# Side-chain substitutions in a minibinder against a putative amidase

The target was a putative amidase domain-containing protein from Bacillota.

Target sequence, possibly a single domain: MRFLNEYDRESAVDYARTWALYRNPKYKDYDPWGGDCTNYISQCIHAGDIPFDHEGKDIMHQWYWYSDFSRTPTWTSADAFGRYVLNNNKYKTENYGIYAVLADYDELEKGDLVQLIYQGSAYHTMIISEVILDDRNYLLDYLICQHTDDLIDFPLSEKEGERRYIKILGYYK

Starting binder sequence: MEDPEFEKAMERFKKAFEEFKKRFAEILEKIAKNGLEDPEDIEELLFLLEMGQFYLDNKGRPA

Predicted complex (target, then binder):
Amino acid sequence: MRFLNEYDRESAVDYARTWALYRNPKYKDYDPWGGDCTNYISQCIHAGDIPFDHEGKDIMHQWYWYSDFSRTPTWTSADAFGRYVLNNNKYKTENYGIYAVLADYDELEKGDLVQLIYQGSAYHTMIISEVILDDRNYLLDYLICQHTDDLIDFPLSEKEGERRYIKILGYYK
Amino acid sequence: MEDPEFEKAMERFKKAFEEFKKRFAEILEKIAKNGLEDPEDIEELLFLLEMGQFYLDNKGRPA
Repeated sequence: MRFLNEYDRESAVDYARTWALYRNPKYKDYDPWGGDCTNYISQCIHAGDIPFDHEGKDIMHQWYWYSDFSRTPTWTSADAFGRYVLNNNKYKTENYGIYAVLADYDELEKGDLVQLIYQGSAYHTMIISEVILDDRNYLLDYLICQHTDDLIDFPLSEKEGERRYIKILGYYK
Repeated sequence: MEDPEFEKAMERFKKAFEEFKKRFAEILEKIAKNGLEDPEDIEELLFLLEMGQFYLDNKGRPA
């Protein structure tokens, strides 16, 4: 029986806030080349105690970044990343890496993700840094962190466009 | 415009891709003239090949 390992949401969000306005020199900065958003979010998730995934059948089913020469499209591309994390539900014996599901807007927690969609494909990825509730514990908004443009604790309600929501449930190894 | 967030991301991508094309053309011309022996030229070519793969991974869309 395979065990679903925990995603450390606090550590992921701590990383997100630490690097929202900076670039971690351990990784490449893709801003000069069109955008760093998914690379940054992959770093946040990895900081949430989710290891690299070399076990998938090919680079579209793996997830890692050692260098620009040794990385997967799923680490740096919003569309590839989204397909990777949502495809983990096929068979238990073939499930490795991040386990995530599409969610409704009101089901998100710190460390969960939002992707912006254009013509059916994701092009931008953000991480939830805070859940904003009213006095009666009803959801008012979320705050997000992102790169390109760099935003820290920014209201999700002020982002425009079609989007989808991704809840990270953990990971398999 | 249809989607301001996407338009902004796409403009950023197009600007970066134009610079990439310019640098790629320049290094190829330099290599054609001088051969592939200068370590700085080798590093530039390797960098541009990495960035080419990044653009292919994104299929002409923002990352």

All structures and binding effects described here were predicted by computation, and none was measured.

## 1. E2F and A16W

The binder mutant combining E2F, in the N-terminal loop, with A16W, in helix 1, was predicted to be deleterious. Position 2 had no steady target contact in either form. A16 had rested against target W33, and the tryptophan also reached target P32, hydrogen-bonding to its backbone. However, binder Y55 lost its hold on W33, suggesting that the large ring gained contacts at a neighbor's expense.

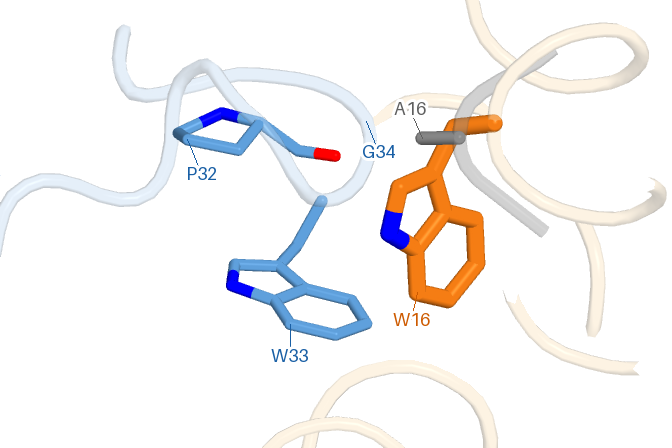
A16W beside target P32, W33 and G34, with the old side chain gray, the new one orange and target residues blue. Here and below, any dashes link polar atoms that lie close in one sampled model; some don't hold up in repeat predictions, and the text doesn't count them.

## 2. E2Q

The loop substitution E2Q was predicted to be neutral, and the starting design was kept. Neither glutamate nor glutamine engaged the target steadily, so removing this charge probably changed little at the interface.

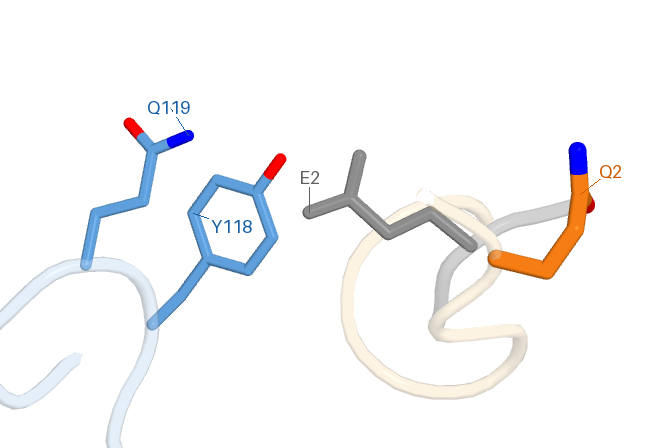
E2Q with target Y118 and Q119.

## 3. Y55G

Y55G, in binder helix 2, came out behind in the prediction. The tyrosine had packed against target W33 and hydrogen-bonded to its backbone, whereas glycine made no lasting contact. The binder shifted, and its F20 also left W33. Both the missing ring and glycine's tendency to destabilize helices may have contributed.

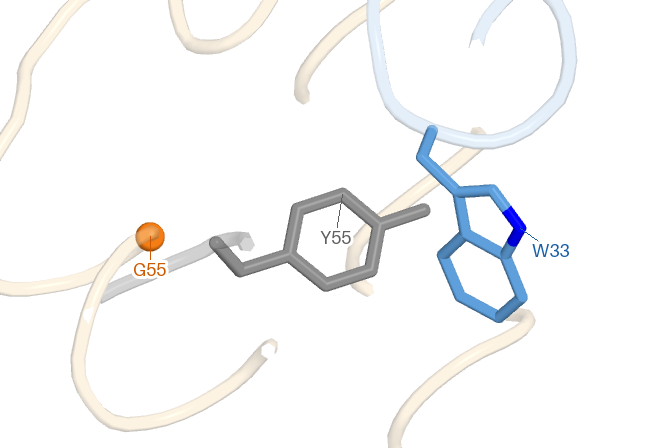
Y55G next to target W33.

## 4. R12Q and A16M

With R12Q and A16M in helix 1, the binder was less likely to bind, by the model. R12 had lain against target G34 and T148 and formed a salt bridge with D149, but glutamine only grazed T148 and D149. Methionine extended position 16's contact from target W33 to P32 and G34. The lost charge pair was a plausible cause, although the substitutions were not separated.

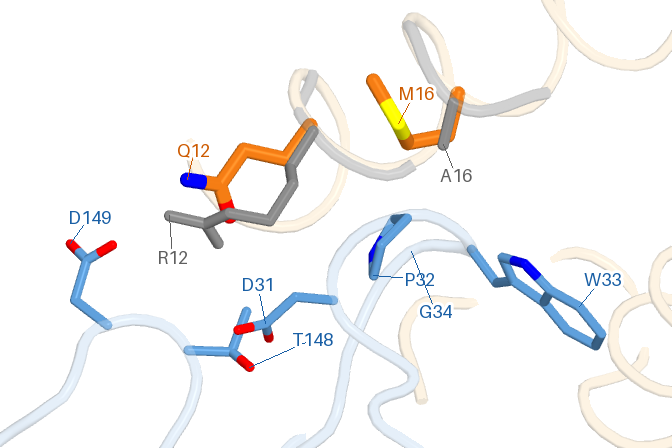
R12Q and A16M with target P32, W33, G34, T148 and D149.

## 5. R12E and R23G

The helix 1 pair R12E and R23G was inferior by the score. Glutamate replaced the salt bridge to target D149 with a nearby like charge, which would be expected to repel it. Binder R23 had only brushed target W33, though glycine there may also have loosened the helix.

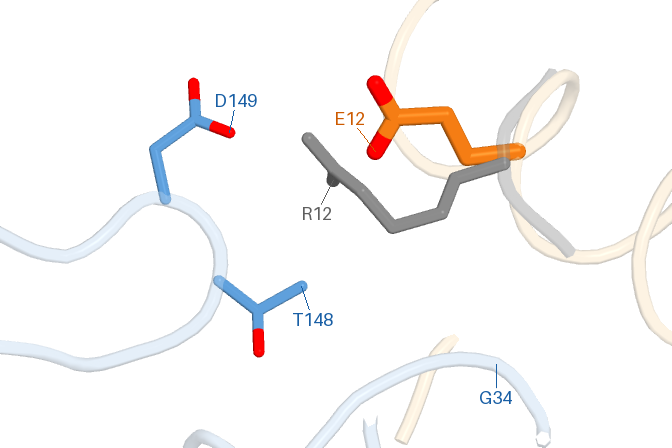
R12E near target G34, T148 and D149.

## 6. F20Y

F20Y, in helix 1, was predicted to be tolerated without a clear gain, leaving the starting sequence as the best design so far. Either ring rested on target W33, and the added hydroxyl found no target partner.

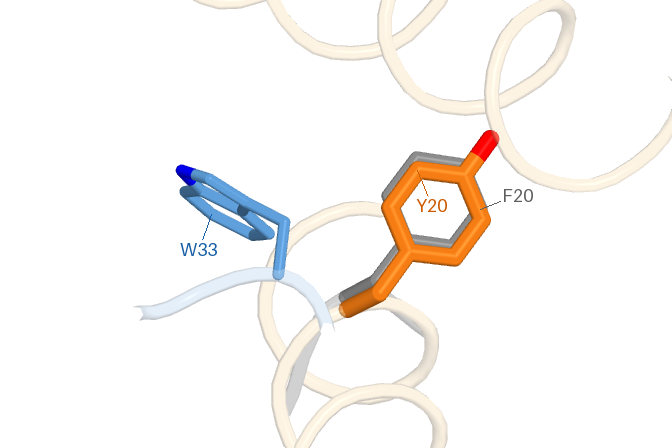
F20Y beside target W33.

## 7. L46I and E50N

Together, L46I and E50N in helix 2 were predicted to be beneficial, and both were carried forward. Isoleucine packed against target F69, which leucine had scarcely reached. Binder E50 had held a negative charge close to target D68, whereas asparagine hydrogen-bonded to the side chain and backbone of D68 and to target R71. A neutral amide probably suited this loop because it removed repulsion while supplying a hydrogen-bond donor.

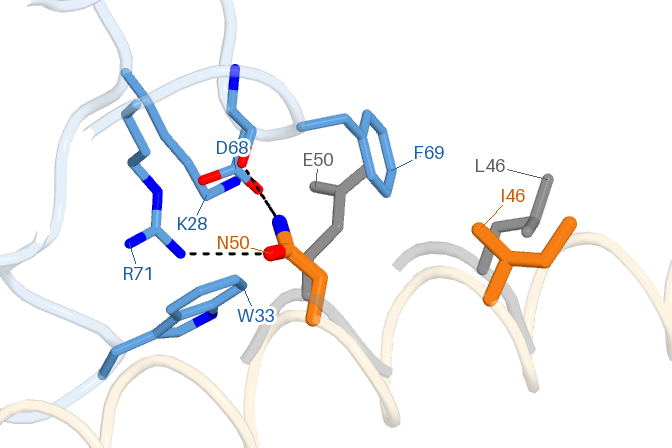
L46I and E50N with target K28, W33, D68, F69 and R71.

## 8. E5K and I46L

Combining E5K in helix 1 with the reversion I46L was predicted to be damaging. Binder E5 had touched target L116 and formed a salt bridge with K159, while lysine placed a like charge near K159. Leucine at position 46 again fell short of firm contact with target F69. Either change could have accounted for the decline.

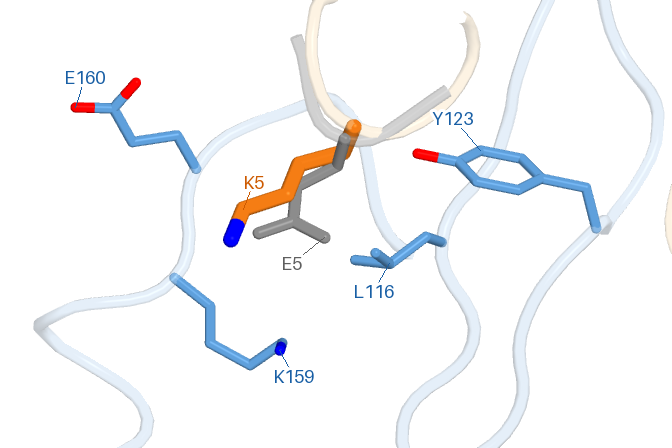
E5K near target L116, Y123, K159 and E160.

## 9. M51E and R61M

The mutant carrying M51E in helix 2 and R61M in the C-terminal loop came out behind in the prediction. Glutamate kept methionine's contact with target W33 and gained a salt bridge with K28, but it also approached the acidic target D68, which may have offset that attraction. Binder N50 lost its hydrogen bond to target R71. Position 61 made only glancing contacts before and after.

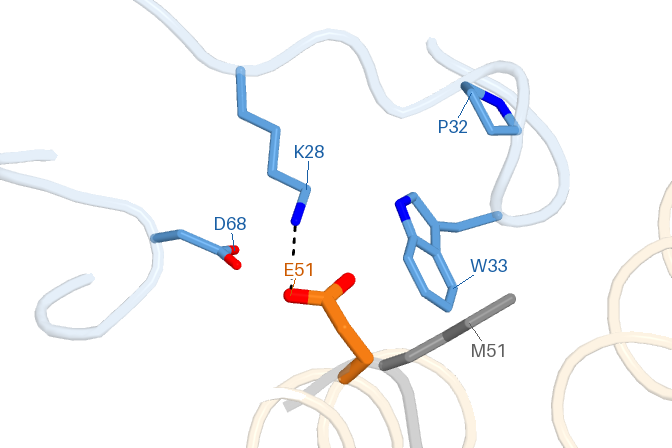
M51E with target K28, P32, W33 and D68.

## 10. F47H

F47H, in helix 2, was superior by the score and joined the best design so far. Histidine preserved phenylalanine's packing against target W33 and added a hydrogen bond to target K28. Binder F20 and L48 also settled against W33, and binder M51 against K28. A ring with polar nitrogens apparently suited a site bordered by both an aromatic and a charged side chain.

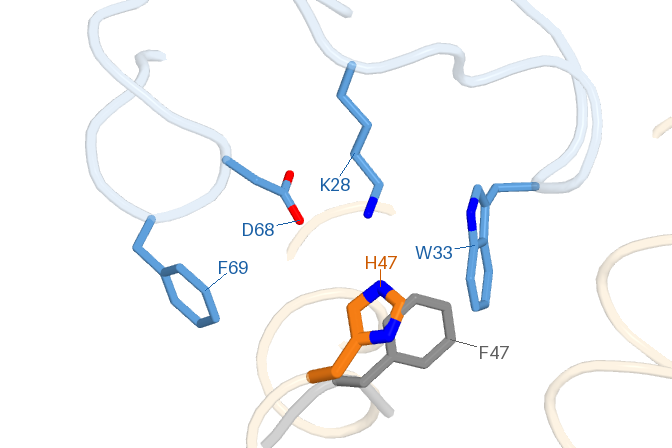
F47H with target K28, W33, D68 and F69.

## 11. A9F and F54Q

A9F in helix 1, paired with F54Q in helix 2, was predicted to be strongly deleterious. The new phenylalanine kept alanine's contact with target Y123 and reached H124. Glutamine at position 54 still touched target Y30 and gained a hydrogen bond to R71, but gave up the packing on target W33. Lost aromatic contact or excess bulk at position 9 could have been responsible.

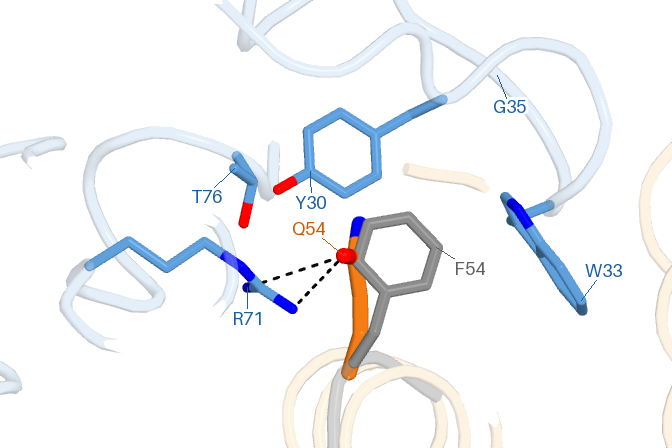
F54Q among target Y30, W33, G35, R71 and T76.

## 12. A16F and L48I

A16F in helix 1 and L48I in helix 2 came out about level in the prediction and were not retained. Phenylalanine met target W33 as alanine had, while isoleucine lost leucine's contact with it. Binder H47 lost its hydrogen bond to target K28 as binder N50 regained one to target R71, so gains and losses may have canceled.

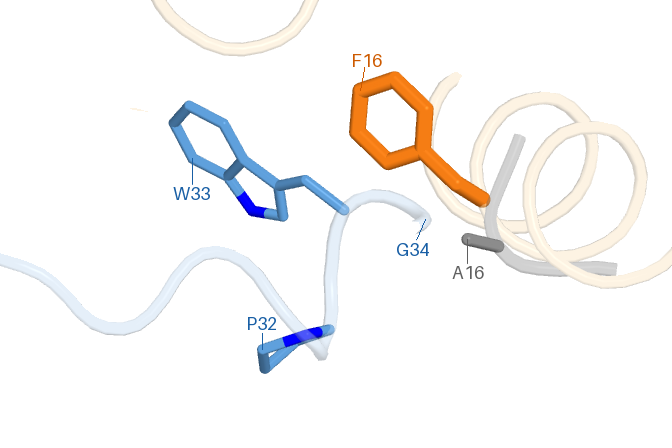
A16F beside target P32, W33 and G34.

## 13. F13W and A63G

F13W in helix 1 and A63G at the C-terminus made the binder more likely to bind, by the model, and both were kept. Tryptophan lay against target G34, which phenylalanine had only skimmed. Because glycine leaves its backbone exposed, it can offer a flat surface to a broad ring. Binder position 63 hydrogen-bonded to target T38 and A78 through its backbone in both forms. The new packing was a plausible explanation, but neither substitution was tested alone.

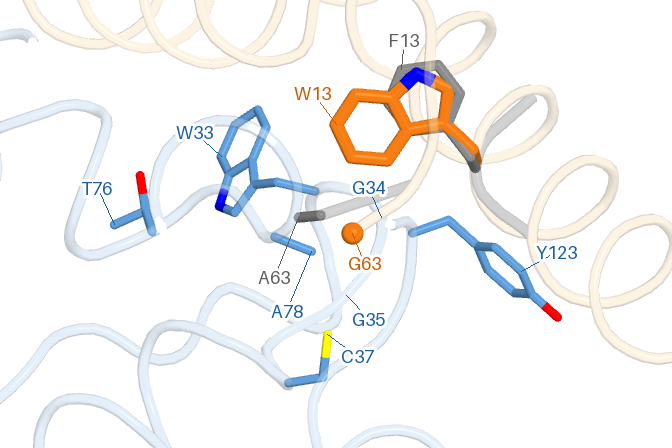
F13W and A63G with target W33, G34, G35, C37, T76, A78 and Y123.

## 14. H47F and N50A

In helix 2, the combination of H47F and N50A was predicted to be damaging. Phenylalanine stayed against target W33 but could not hydrogen-bond to K28. Alanine still touched target D68 and F69, and its backbone bonded to R71, but the hydrogen bonds to D68 disappeared. Packing alone seemed a poor replacement for these polar interactions.

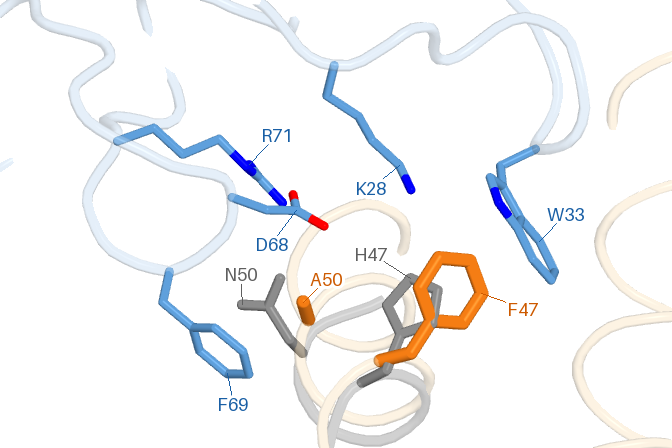
H47F and N50A near target K28, W33, D68, F69 and R71.

## 15. F54Y and D57V

The helix 2 mutant with F54Y and D57V came out far behind in the prediction. The ring at position 54 moved from target Y30 and W33 to T76 and S77, perhaps because the original site could not accommodate a hydroxyl. Valine kept aspartate's contact with target P73 and added M60 and A80, but forfeited the salt bridge to target R71. The new hydrophobic contacts apparently could not compensate.

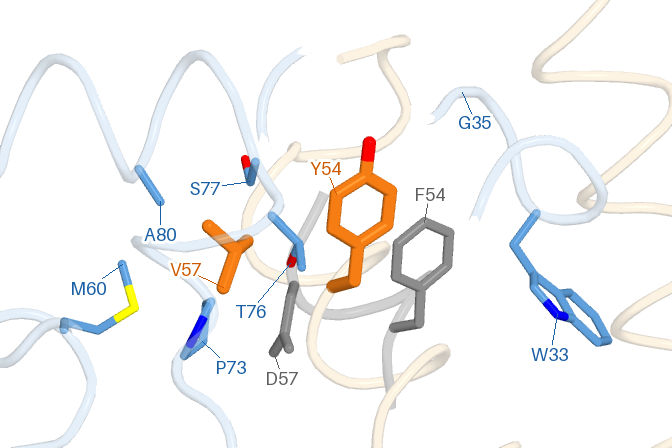
F54Y and D57V with target W33, M60, P73, T76, S77 and A80.

## 16. F54Q and D57Q

F54Q and D57Q, at the same positions, gave a mutant that was inferior by the score. Binder Q54 exchanged the packing on target Y30 and W33 for hydrogen bonds to R71 and T76. Binder Q57 touched target M60 and lacked the salt bridge to R71. The drop was smaller than when F54Q accompanied A9F, hinting that the partner substitution mattered, although the parent designs also differed.

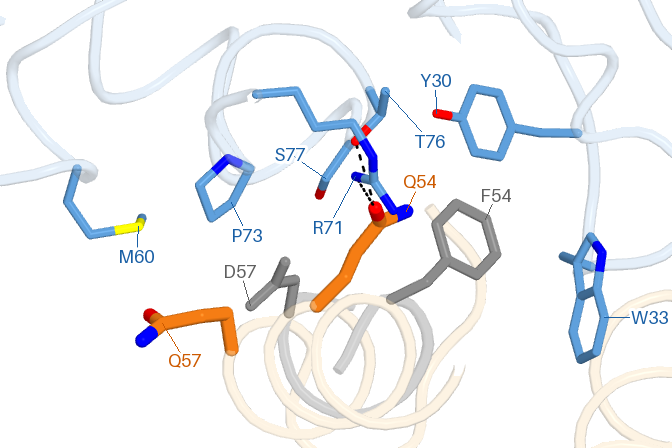
F54Q and D57Q with target Y30, W33, M60, R71, P73 and T76.

## 17. H47I and N50W

With H47I and N50W in helix 2, the mutant was much less likely to bind, by the model. Isoleucine lost histidine's hydrogen bond to target K28 and hardly reached W33. Tryptophan lay on target D68 and F69 without asparagine's hydrogen bonds. Binder L48 and M51 also lost contacts, suggesting that the altered shapes disturbed packing along the helix.

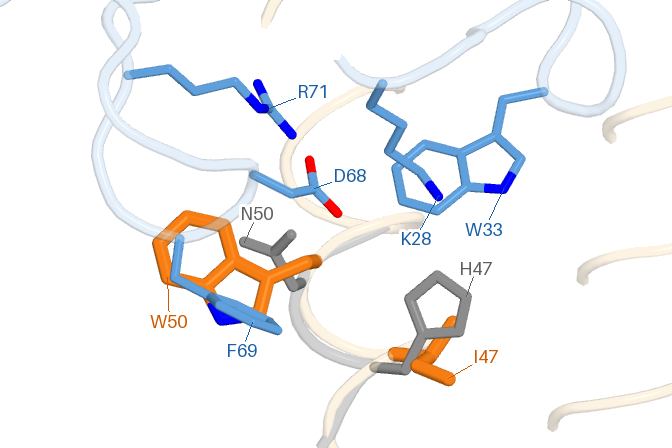
H47I and N50W near target K28, W33, D68, F69 and R71.

## 18. M51E and Y55H

The helix 2 substitutions M51E and Y55H were predicted to be roughly neutral and were not adopted. Glutamate gave up methionine's contacts with target K28 and Y30 but stayed on W33 and hydrogen-bonded to it. Histidine kept a ring against W33 without tyrosine's bond to the target backbone. Set beside Y55G, this suggested that the ring mattered more than the hydroxyl, though M51E may have masked a cost.

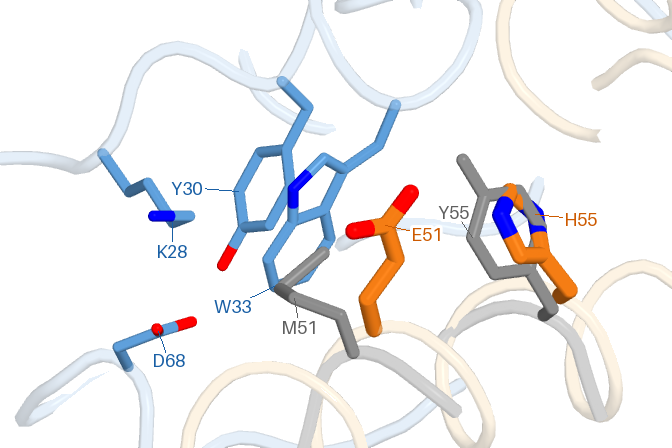
M51E and Y55H with target K28, Y30, W33 and D68.

## 19. W13H and N50A

W13H in helix 1, together with N50A in helix 2, was predicted to be deleterious. The smaller ring no longer reached target G34, and alanine kept only the contact with target F69, losing the hydrogen bonds to D68. Binder R61 gained a salt bridge with target D79, which was apparently too little to offset the losses.

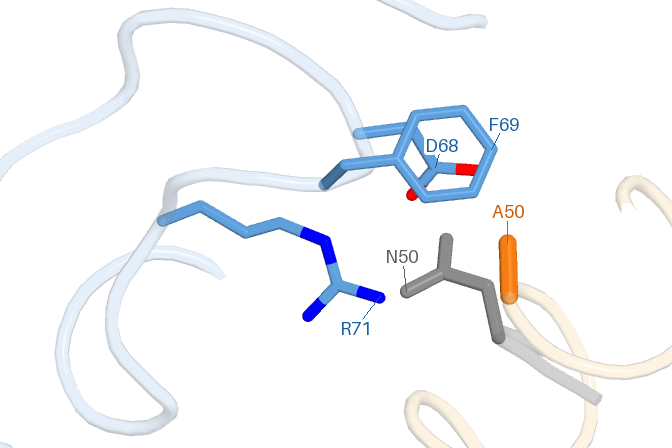
N50A beside target D68, F69 and R71.

## The overall best design

The best design was mutant 13, which carried F13W, L46I, F47H, E50N and A63G. It came out far ahead of the starting design in the prediction, and its interface was modeled with confidence.

Its sequence: MEDPEFEKAMERWKKAFEEFKKRFAEILEKIAKNGLEDPEDIEELIHLLNMGQFYLDNKGRPG

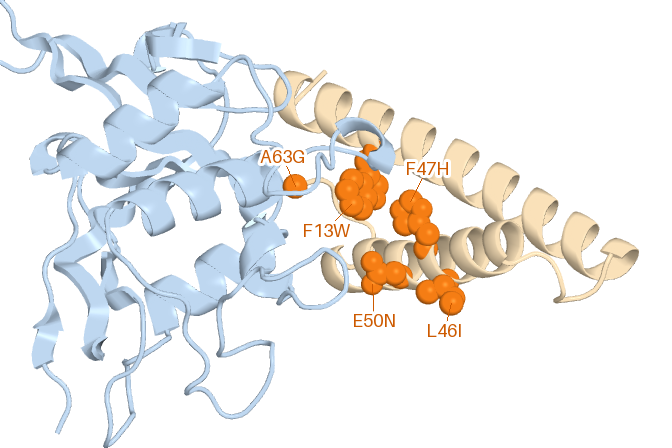
The whole final complex, with the target pale blue, the binder pale orange and side chains that differ from the start as orange spheres.

## What this target wanted from a binder

The predictions favored a largely hydrophobic cradle around target W33, built from binder A16, F20, H47, L48, M51, F54 and Y55. At its edges they favored polar groups matched to their partners: histidine at 47 for target K28, and a neutral amide at 50 for target D68. Isoleucine at 46 against target F69 and tryptophan at 13 against target G34 added packing, although these, like N50, arrived in paired substitutions.

Farther out, the favored design kept binder K8 and R12 paired with target D149, and binder D57 with target R71. Binder F6 lay on target Y118 and Y123 but was never varied, while position 63 bonded through its backbone as either alanine or glycine.

The predictions argued against placing like charges near target D149 or K159, removing the ring at binder position 55, or giving up the hydrogen-bonding side chain at 50. Every mutant that replaced binder F54 or D57 also fell behind, though always with a second substitution present. New contacts were generally not favored when they came at the cost of the cradle or the polar pairings around it.